# Nanobody replacements against a Planifilum ribosomal-protein-serine acetyltransferase

The nanobody covered a patch of helix, strand and loop on the Planifilum ribosomal-protein-serine acetyltransferase, where hydrophobic side chains lay alongside a loop tryptophan, arginines and accessible backbone groups.

Target sequence: MLTIPVDRCTQLRLLEMSHAQAMFRLVASNRDHLRPWLPWVDRMRVESDAENYILRSLGRFSAGTEAHFGIWFREMLAGSITVERIDAWNRVAEIGYWLGKEFVGKGIMRRSAAALIDYLIEKRAINRIEIRCTPANISSQAIPLSLGFRMEGTLREAAYLKGRFHDHLLFAITAEEWKRRKQGEEETQCLPAGGPSELPGR

Starting nanobody: QVQLQESGGGLVQAGGSLRLSCAASGSISSDYYLTWYRQAPGKQREWVATMDGGGDTSYASSVEGRFTLSRDNAKNTVYLQMNSLKPEDTAVYYCNLDLVIVEYWGQGTQVTVSS

Predicted structure:
Amino acid sequence: MLTIPVDRCTQLRLLEMSHAQAMFRLVASNRDHLRPWLPWVDRMRVESDAENYILRSLGRFSAGTEAHFGIWFREMLAGSITVERIDAWNRVAEIGYWLGKEFVGKGIMRRSAAALIDYLIEKRAINRIEIRCTPANISSQAIPLSLGFRMEGTLREAAYLKGRFHDHLLFAITAEEWKRRKQGEEETQCLPAGGPSELPGR
Amino acid sequence: QVQLQESGGGLVQAGGSLRLSCAASGSISSDYYLTWYRQAPGKQREWVATMDGGGDTSYASSVEGRFTLSRDNAKNTVYLQMNSLKPEDTAVYYCNLDLVIVEYWGQGTQVTVSS
């Protein structure tokens, strides 16, 4: 299946049926963390629900409408990043993502999003990447902001969640802006176990 | 699963016409790029024409004015109308369906233009 390298410790793998148990376990152990933003988590109640989710995701990939990746960090499923909408005419893609609580704050999502965006722009001729976040979801917003996206506006009542309508903030970046940003970006690495940090500045 | 089937090839005299079809089986996005390529014996595959996601068309200079793309979205089919055919148009014609994150190729259909 399609695999996109992120760094020495992380890769994106297109979801496949063999991932169902890992996905179900990650979702089931993270429901409270994910529920505020992701209405589907409470509908995934048994492993076969994850199997059905993956089966639908693979059908959408084959049809060219979506692509659902697991984020694998040190061979553990850490979360997901998805191409949620593709506009081939205008060469636009929208992405969405989530991480399990144990994986937040490690730069995993920022690097994973950067790798997917790079793939879409460099390999698939996408010109514009969009991310939509609710205003209350500050951690989700941090990803496009850290990657140099422009906040282009508020899409009023663009999401229906638990019986209420919520706004979306629209973030976008163009291929030209992305390529310019990359020329100035420092390399990111997975830290060695047990030693002092060798990360670039925090 | 998506499969592409080209049809409409054959033998025709110079100055004649053929219409090639590229039909996609399976469920696909209505928003796609479809490209015809051709390959003559002993030559590199060359681009012929592309229809983009919005329906705009572009053509190689060697075929412009003679070849026309059209589509029938209800049948998931794109057509290449080839008029004023020349012996140098003789080739296997391939369609490529680019859905951005995934692409598909047909098996090819032979076009032979006799002088």

All structures and outcomes here were computed, so each verdict reflects a predicted interface and no laboratory measurement. Numbering runs sequentially along each chain, without an antibody scheme.

At the start, the binder's CDR3 lay across target F61, I86 and R124, CDR1 met target A63 and A88, and CDR2 rested against target W89. Each candidate made paired replacements in the template, meaning the best binder design up to that point.

## Candidate 1: I28F/L99P

Binder I28 in CDR1 grazed target A63, and binder L99 in CDR3 packed against target G64. I28F/L99P ranked far worse than the template, which was retained. No reliable pose emerged. Proline restricts the backbone and may have distorted CDR3, although the bulkier phenylalanine could also have contributed.

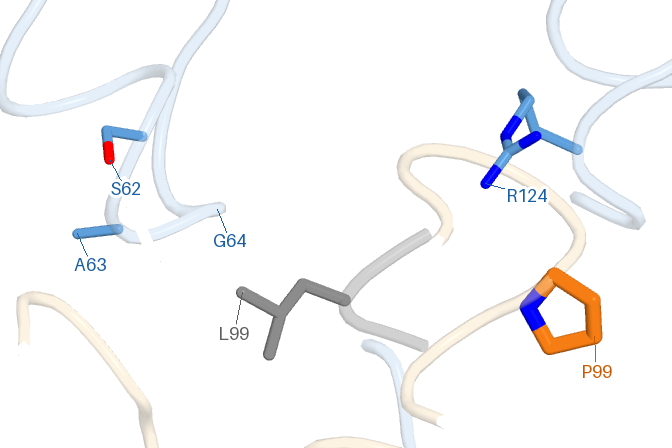
L99P laid onto the template's pose near target S62, A63, G64 and R124, with the old side chain gray, the new one orange and target residues blue. Dashes in these pictures mark polar contacts in a single prediction; a bond that most other predictions lack is treated as absent in the text.

## Candidate 2: V100R/I101W

Binder V100 contacted target I86, A88 and I126 and made a backbone hydrogen bond to target R124, while binder I101 lay against target F61, G64, E66, A67 and I86. V100R/I101W brought a large predicted loss and was discarded. The binder could not be placed confidently, perhaps because these largely nonpolar sites could not accommodate the added bulk and charge.

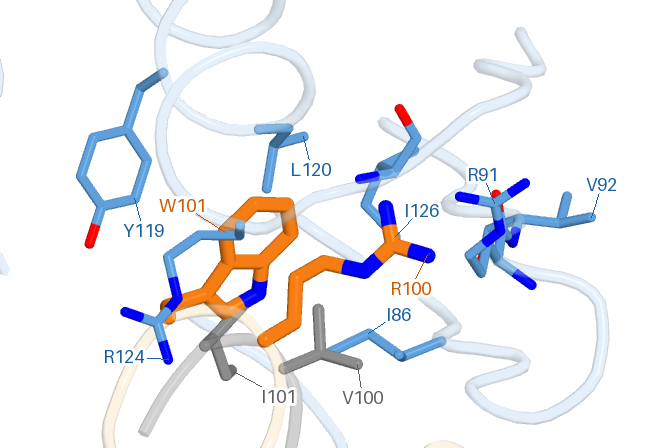
V100R and I101W overlaid on the template's pose, with target I86, Y119, R124 and I126.

## Candidate 3: I28P/V102T

I28P/V102T altered binder I28, at the fringe of target A63, and binder V102, which leaned on target F61. The candidate ranked lower and was dropped. Its pose was uncertain. Threonine resembles valine in shape, but its hydroxyl may have suited the aromatic ring less well, or proline may have bent CDR1.

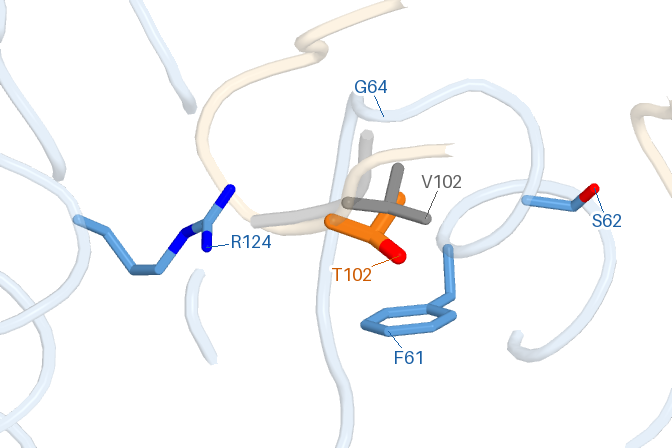
V102T beside target F61, S62, G64 and R124.

## Candidate 4: G54Y/I101Y

Tyrosine replaced both binder G54, a CDR2 residue that brushed target W89, and binder I101, which sat against target F61, A67 and I86. The pair was predicted to be strongly deleterious, leaving the template unchanged. With no dependable pose, crowding by either new ring was only a possible cause.

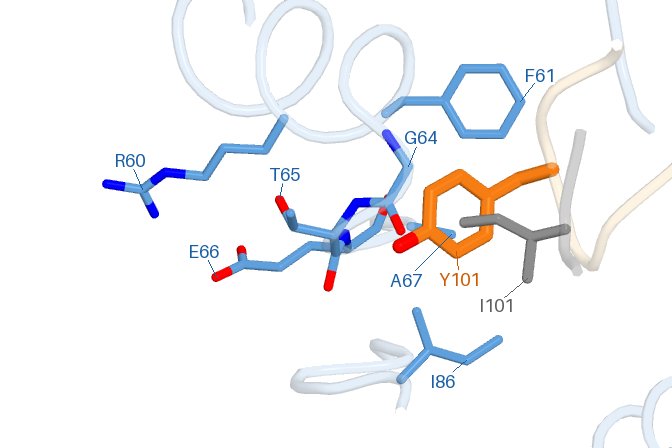
I101Y among target F61, G64, E66, A67 and I86.

## Candidate 5: D31N/G54P

Binder D31 in CDR1 rested on target A88, close to the like charge of target D87, while binder G54 scarcely reached target W89. D31N/G54P ranked better and became the template.

Binder N31 kept the contact with target A88 and added packing and a hydrogen bond to target W89, against which binder P54 also settled. Relief of charge repulsion and fuller coverage of the tryptophan probably helped, though the two replacements were not tested separately.

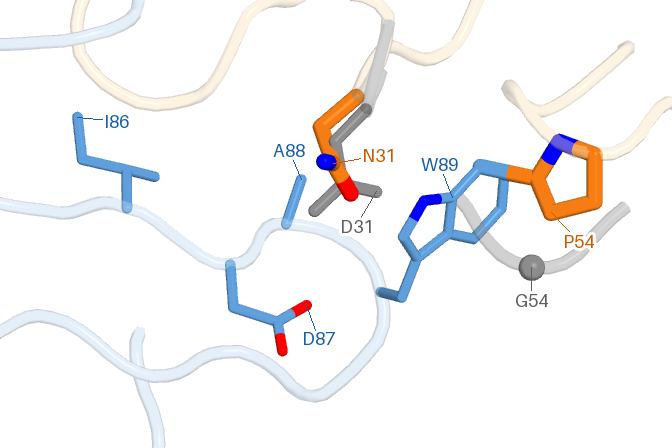
D31N and G54P with target I86, D87, A88 and W89.

## Candidate 6: I101Q/Y104F

Binder I101 contacted target F61, G64, A67 and I86, and binder Y104 in CDR3 hydrogen-bonded to the backbone of target S62. I101Q/Y104F was expected to be a much weaker binder and was set aside. It had no convincing pose. Glutamine brought a polar amide to a hydrophobic site, and phenylalanine lacked the tyrosine hydroxyl; either could have been costly.

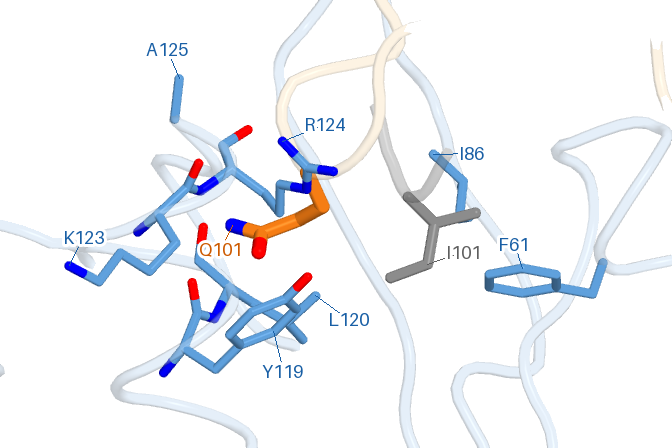
I101Q superposed on the template's pose, near target F61, I86, Y119 and R124.

## Candidate 7: S27N/S29L

In CDR1, binder S27 lightly touched target S62 and A63, and binder S29 shared a backbone-to-backbone hydrogen bond with target A63. A large predicted loss followed S27N/S29L, so the template stood. The binding geometry was unresolved. Leucine can form the same backbone bond, but its size may have pushed the loop out of position.

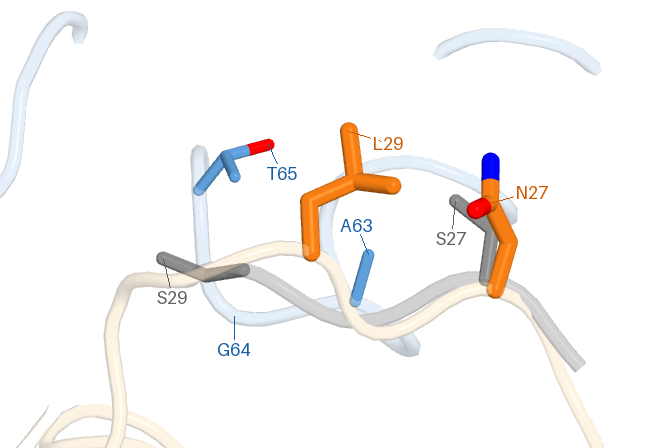
S27N and S29L alongside target A63, G64 and T65.

## Candidate 8: I28V/I101E

I28V/I101E shortened binder I28, marginally in contact with target A63, and put an acid in place of binder I101, which met target F61, G64, A67 and I86. It ranked far lower and was not kept. No trustworthy pose was found. Burying a carboxylate among nonpolar groups seemed a likelier cause than trimming a peripheral side chain.

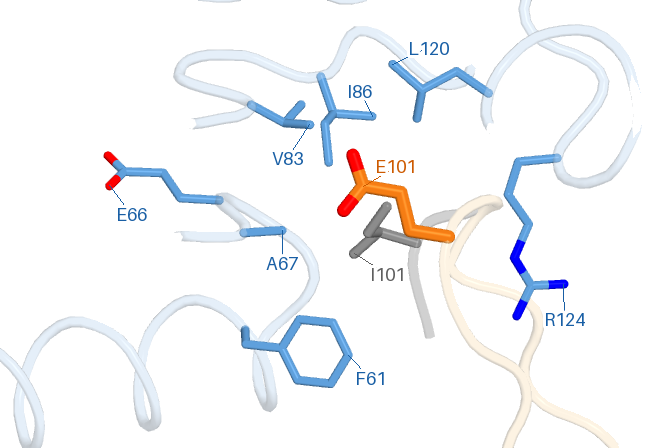
I101E laid onto the template's pose, with target F61, E66, A67 and I86.

## Candidate 9: S30T/I101N

Binder S30 in CDR1 only skimmed target W89, whereas binder I101 was seated against target F61, G64, A67 and I86. S30T/I101N was predicted to be highly deleterious and went no further. The nanobody had no well-defined placement. Short, polar asparagine plausibly failed to reproduce isoleucine's packing, though an effect of threonine could not be excluded.

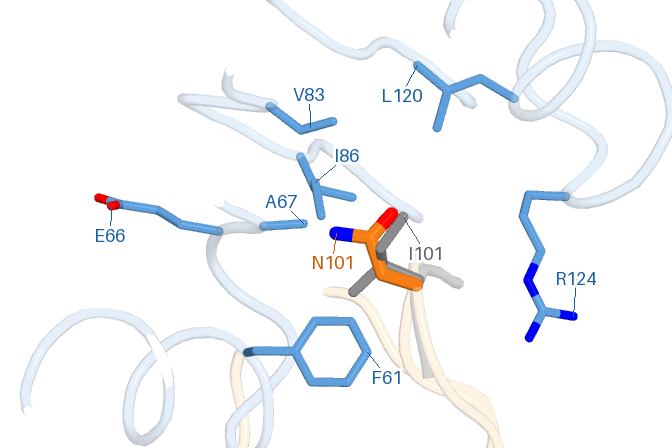
I101N overlaid on the template's pose, near target F61, A67, V83 and I86.

## Candidate 10: S27K/D52I

Binder S27 made glancing contact with target S62 and A63, as binder D52 in CDR2 now did with target W89. S27K/D52I gave a predicted gain and was carried forward.

Both new residues remained at the margins of the same partners, but a backbone hydrogen bond appeared between binder Y32 and target W89. The direct contacts did not explain the gain; a small loop adjustment was one possibility.

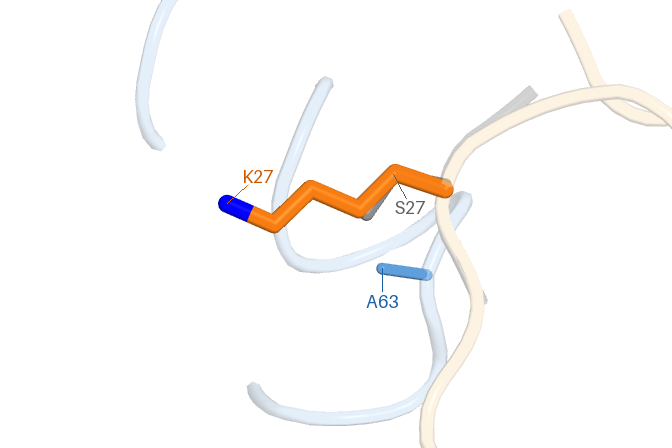
S27K next to target A63.

## Candidate 11: P54E/E103G

Binder P54 lay against target W89, and binder E103 in CDR3 by now hardly touched target R124, its original salt-bridge partner. P54E/E103G ranked worse, and the template was kept. Binder E54 still packed against target W89, while binder G103 had no consistent contact. Removing proline and introducing glycine may each have made a loop too flexible.

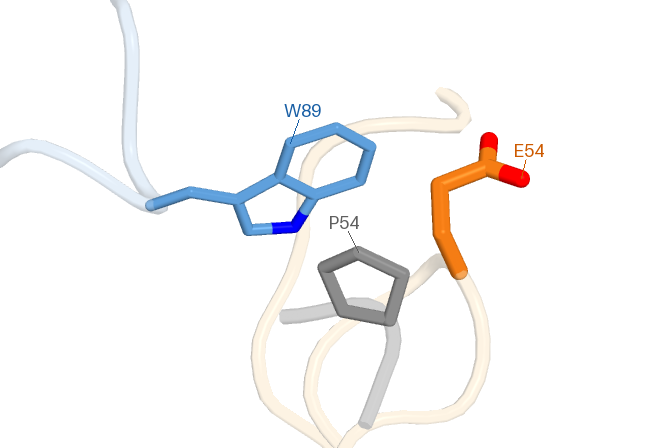
P54E beside target W89.

## Candidate 12: S30N/E103W

Binder S30 had only a faint contact with target W89, as did binder E103 with target R124. S30N/E103W was predicted to be beneficial and became the template.

Binder N30 stayed peripheral, but binder W103 packed against target R124. An indole offers arginine a broad surface and possible cation–π attraction, a plausible source of the gain, although this pair did not isolate it.

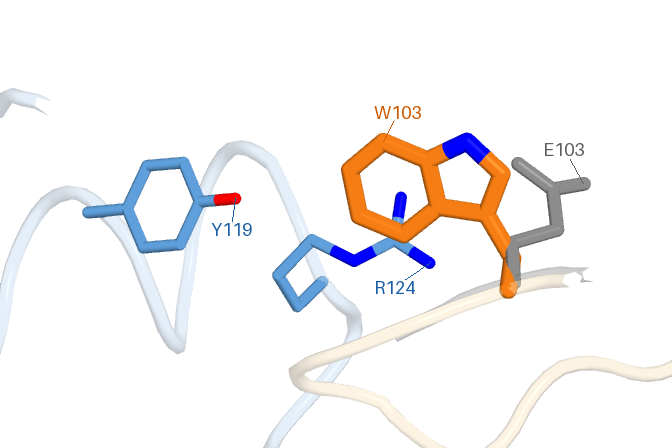
E103W with target Y119 and R124.

## Candidate 13: Y33N/V100D

Binder Y33 in CDR1 rested on target A88 and hydrogen-bonded to its backbone. Binder V100 sat among target I86, A88 and I126, with a backbone bond to target R124. Y33N/V100D ranked far lower and was discarded. No pose could be assigned with confidence. Aspartate was probably ill suited to the nonpolar site despite the nearby arginine, and asparagine may have lacked tyrosine's reach.

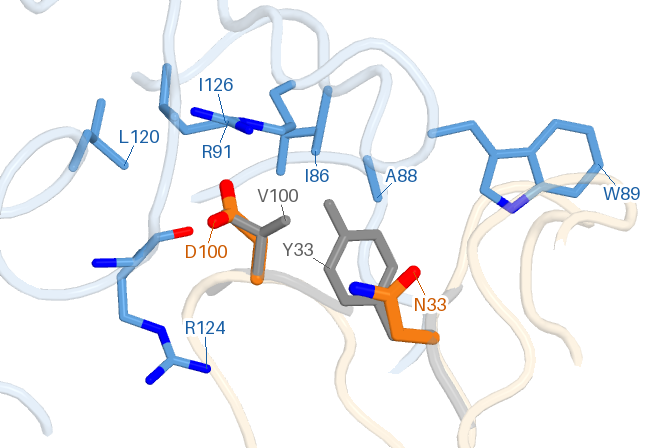
Y33N and V100D superposed on the template's pose, with target I86, A88, R124 and I126.

## Candidate 14: Y33R/I101M

Y33R/I101M exchanged binder Y33, which packed and hydrogen-bonded at target A88, and binder I101, which touched target F61, G64, E66, A67 and I86. The candidate was expected to be a stronger binder and took over as the template.

Binder R33 hydrogen-bonded to the backbones of target A88, R124 and A125, despite lying near the positive charge of target R91. Binder M101 kept target F61, A67 and I86 and traded target G64 and E66 for F69, V83 and Y119. Elsewhere, binder V100 gained packing with target R124, and binder N31 lost its packing with target A88. Flexible, unbranched methionine apparently reached further into the hydrophobic pocket, but arginine's new bonds could equally have supplied the gain.

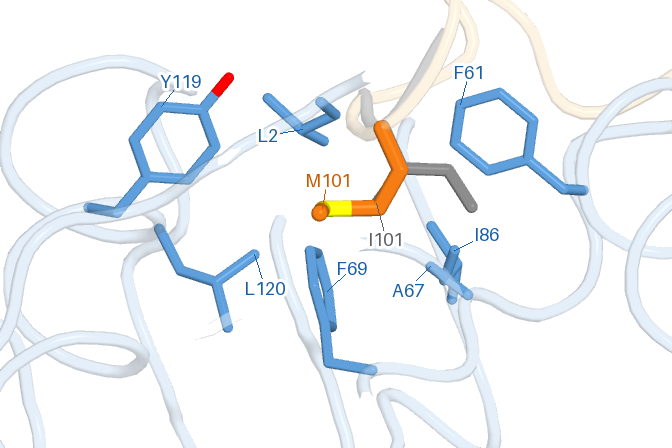
I101M among target F61, A67, F69, I86 and Y119.

## Candidate 15: N31F/M101L

Binder N31 packed against target D87 and W89 and hydrogen-bonded to target D87 and the backbones of A88 and W89. Binder M101 occupied the pocket lined by target F61, A67, F69, V83, I86 and Y119. N31F/M101L produced a large predicted loss and was not adopted.

Binder F31 kept only a backbone bond to target W89. Binder L101 picked up target E66 but lost the aromatic target residues F61, F69 and Y119. Binder Y32 exchanged its bond to target W89 for packing with target R91 and A125, and binder R33 lost its bond to target A88 and its closeness to target R91. A disrupted CDR1 network and shallower pocket filling probably both counted.

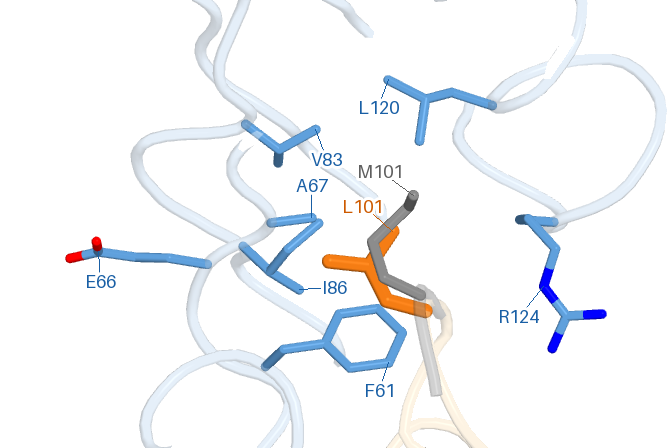
M101L with target F61, E66, A67, V83 and I86.

## Candidate 16: N31F/W103Q

Binder N31 was hydrogen-bonded to target D87, A88 and W89, and binder W103 lay on target R124. N31F/W103Q ranked worse than the template, which stayed in place.

Binder F31 again held just a backbone bond to target W89, and binder Q103 scarcely met target R124. Binder Y32 and R33 changed contacts as in the previous candidate, while binder N30 gained packing with target W89. The repeated rearrangement implicated N31F, and the smaller loss suggested that, alongside it, W103Q cost less than M101L.

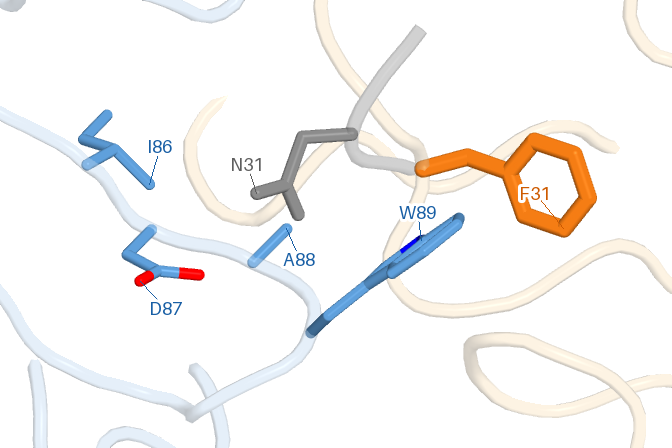
N31F beside target I86, D87, A88 and W89.

## Candidate 17: R33M/M101Y

Binder R33 bonded to the backbones of target A88, R124 and A125, and binder M101 reached into the pocket around target F69 and Y119. R33M/M101Y was expected to be a far weaker binder and was dropped. It yielded no reliable pose. Methionine's side chain could not donate arginine's hydrogen bonds, and the rigid tyrosine ring may have fitted the pocket poorly.

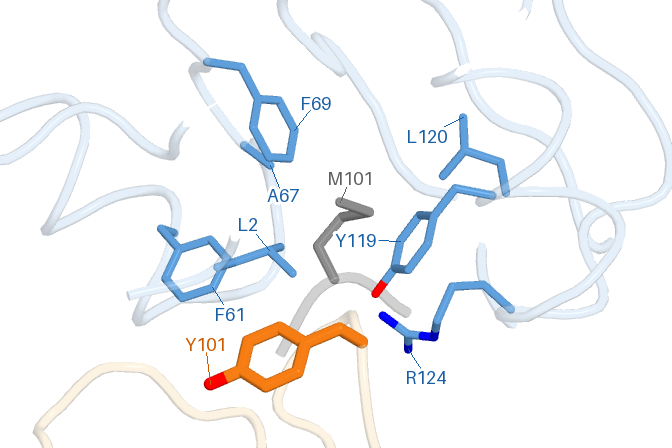
M101Y near target F61, A67, F69 and Y119.

## The final design: S27K/S30N/D31N/Y33R/D52I/G54P/I101M/E103W

Candidate 14 was the best overall, combining its own replacements with those of candidates 5, 10 and 12. It ranked far higher than the starting nanobody, and its interface was predicted with confidence.

Final sequence: QVQLQESGGGLVQAGGSLRLSCAASGKISNNYRLTWYRQAPGKQREWVATMIGPGDTSYASSVEGRFTLSRDNAKNTVYLQMNSLKPEDTAVYYCNLDLVMVWYWGQGTQVTVSS

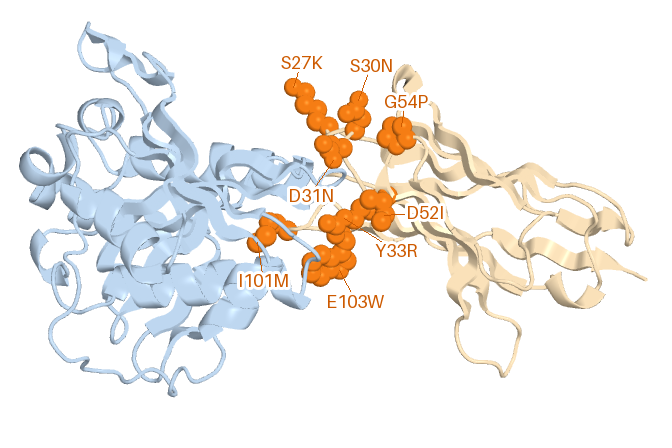
The whole final complex, with the target pale blue, the binder pale orange and side chains that differ from the start as orange spheres.

## What the predictions favored

The predictions favored a hydrophobic CDR3 core: binder V100 against target I86, A88 and I126, binder V102 on target F61, and a long, flexible methionine at binder position 101 reaching target F69, V83 and Y119. Target R124 was held by a salt bridge from binder D98 and aromatic packing from binder W103. Binder S29 and Y104 hydrogen-bonded to the backbones of target A63 and S62, respectively.

In CDR1, the favored designs carried hydrogen-bond donors: a neutral amide at binder position 31 beside target D87, and arginine at binder position 33 reaching the target backbone. Target W89 was surrounded by binder N31, I52, P54 and framework R71.

Because replacements came in pairs, individual preferences remained inferences. On the binder, the predictions argued against charge at position 100; polar, acidic or aromatic residues, and probably leucine, at 101; bulky hydrophobic groups at 29 and 31; and proline at 28 or 99.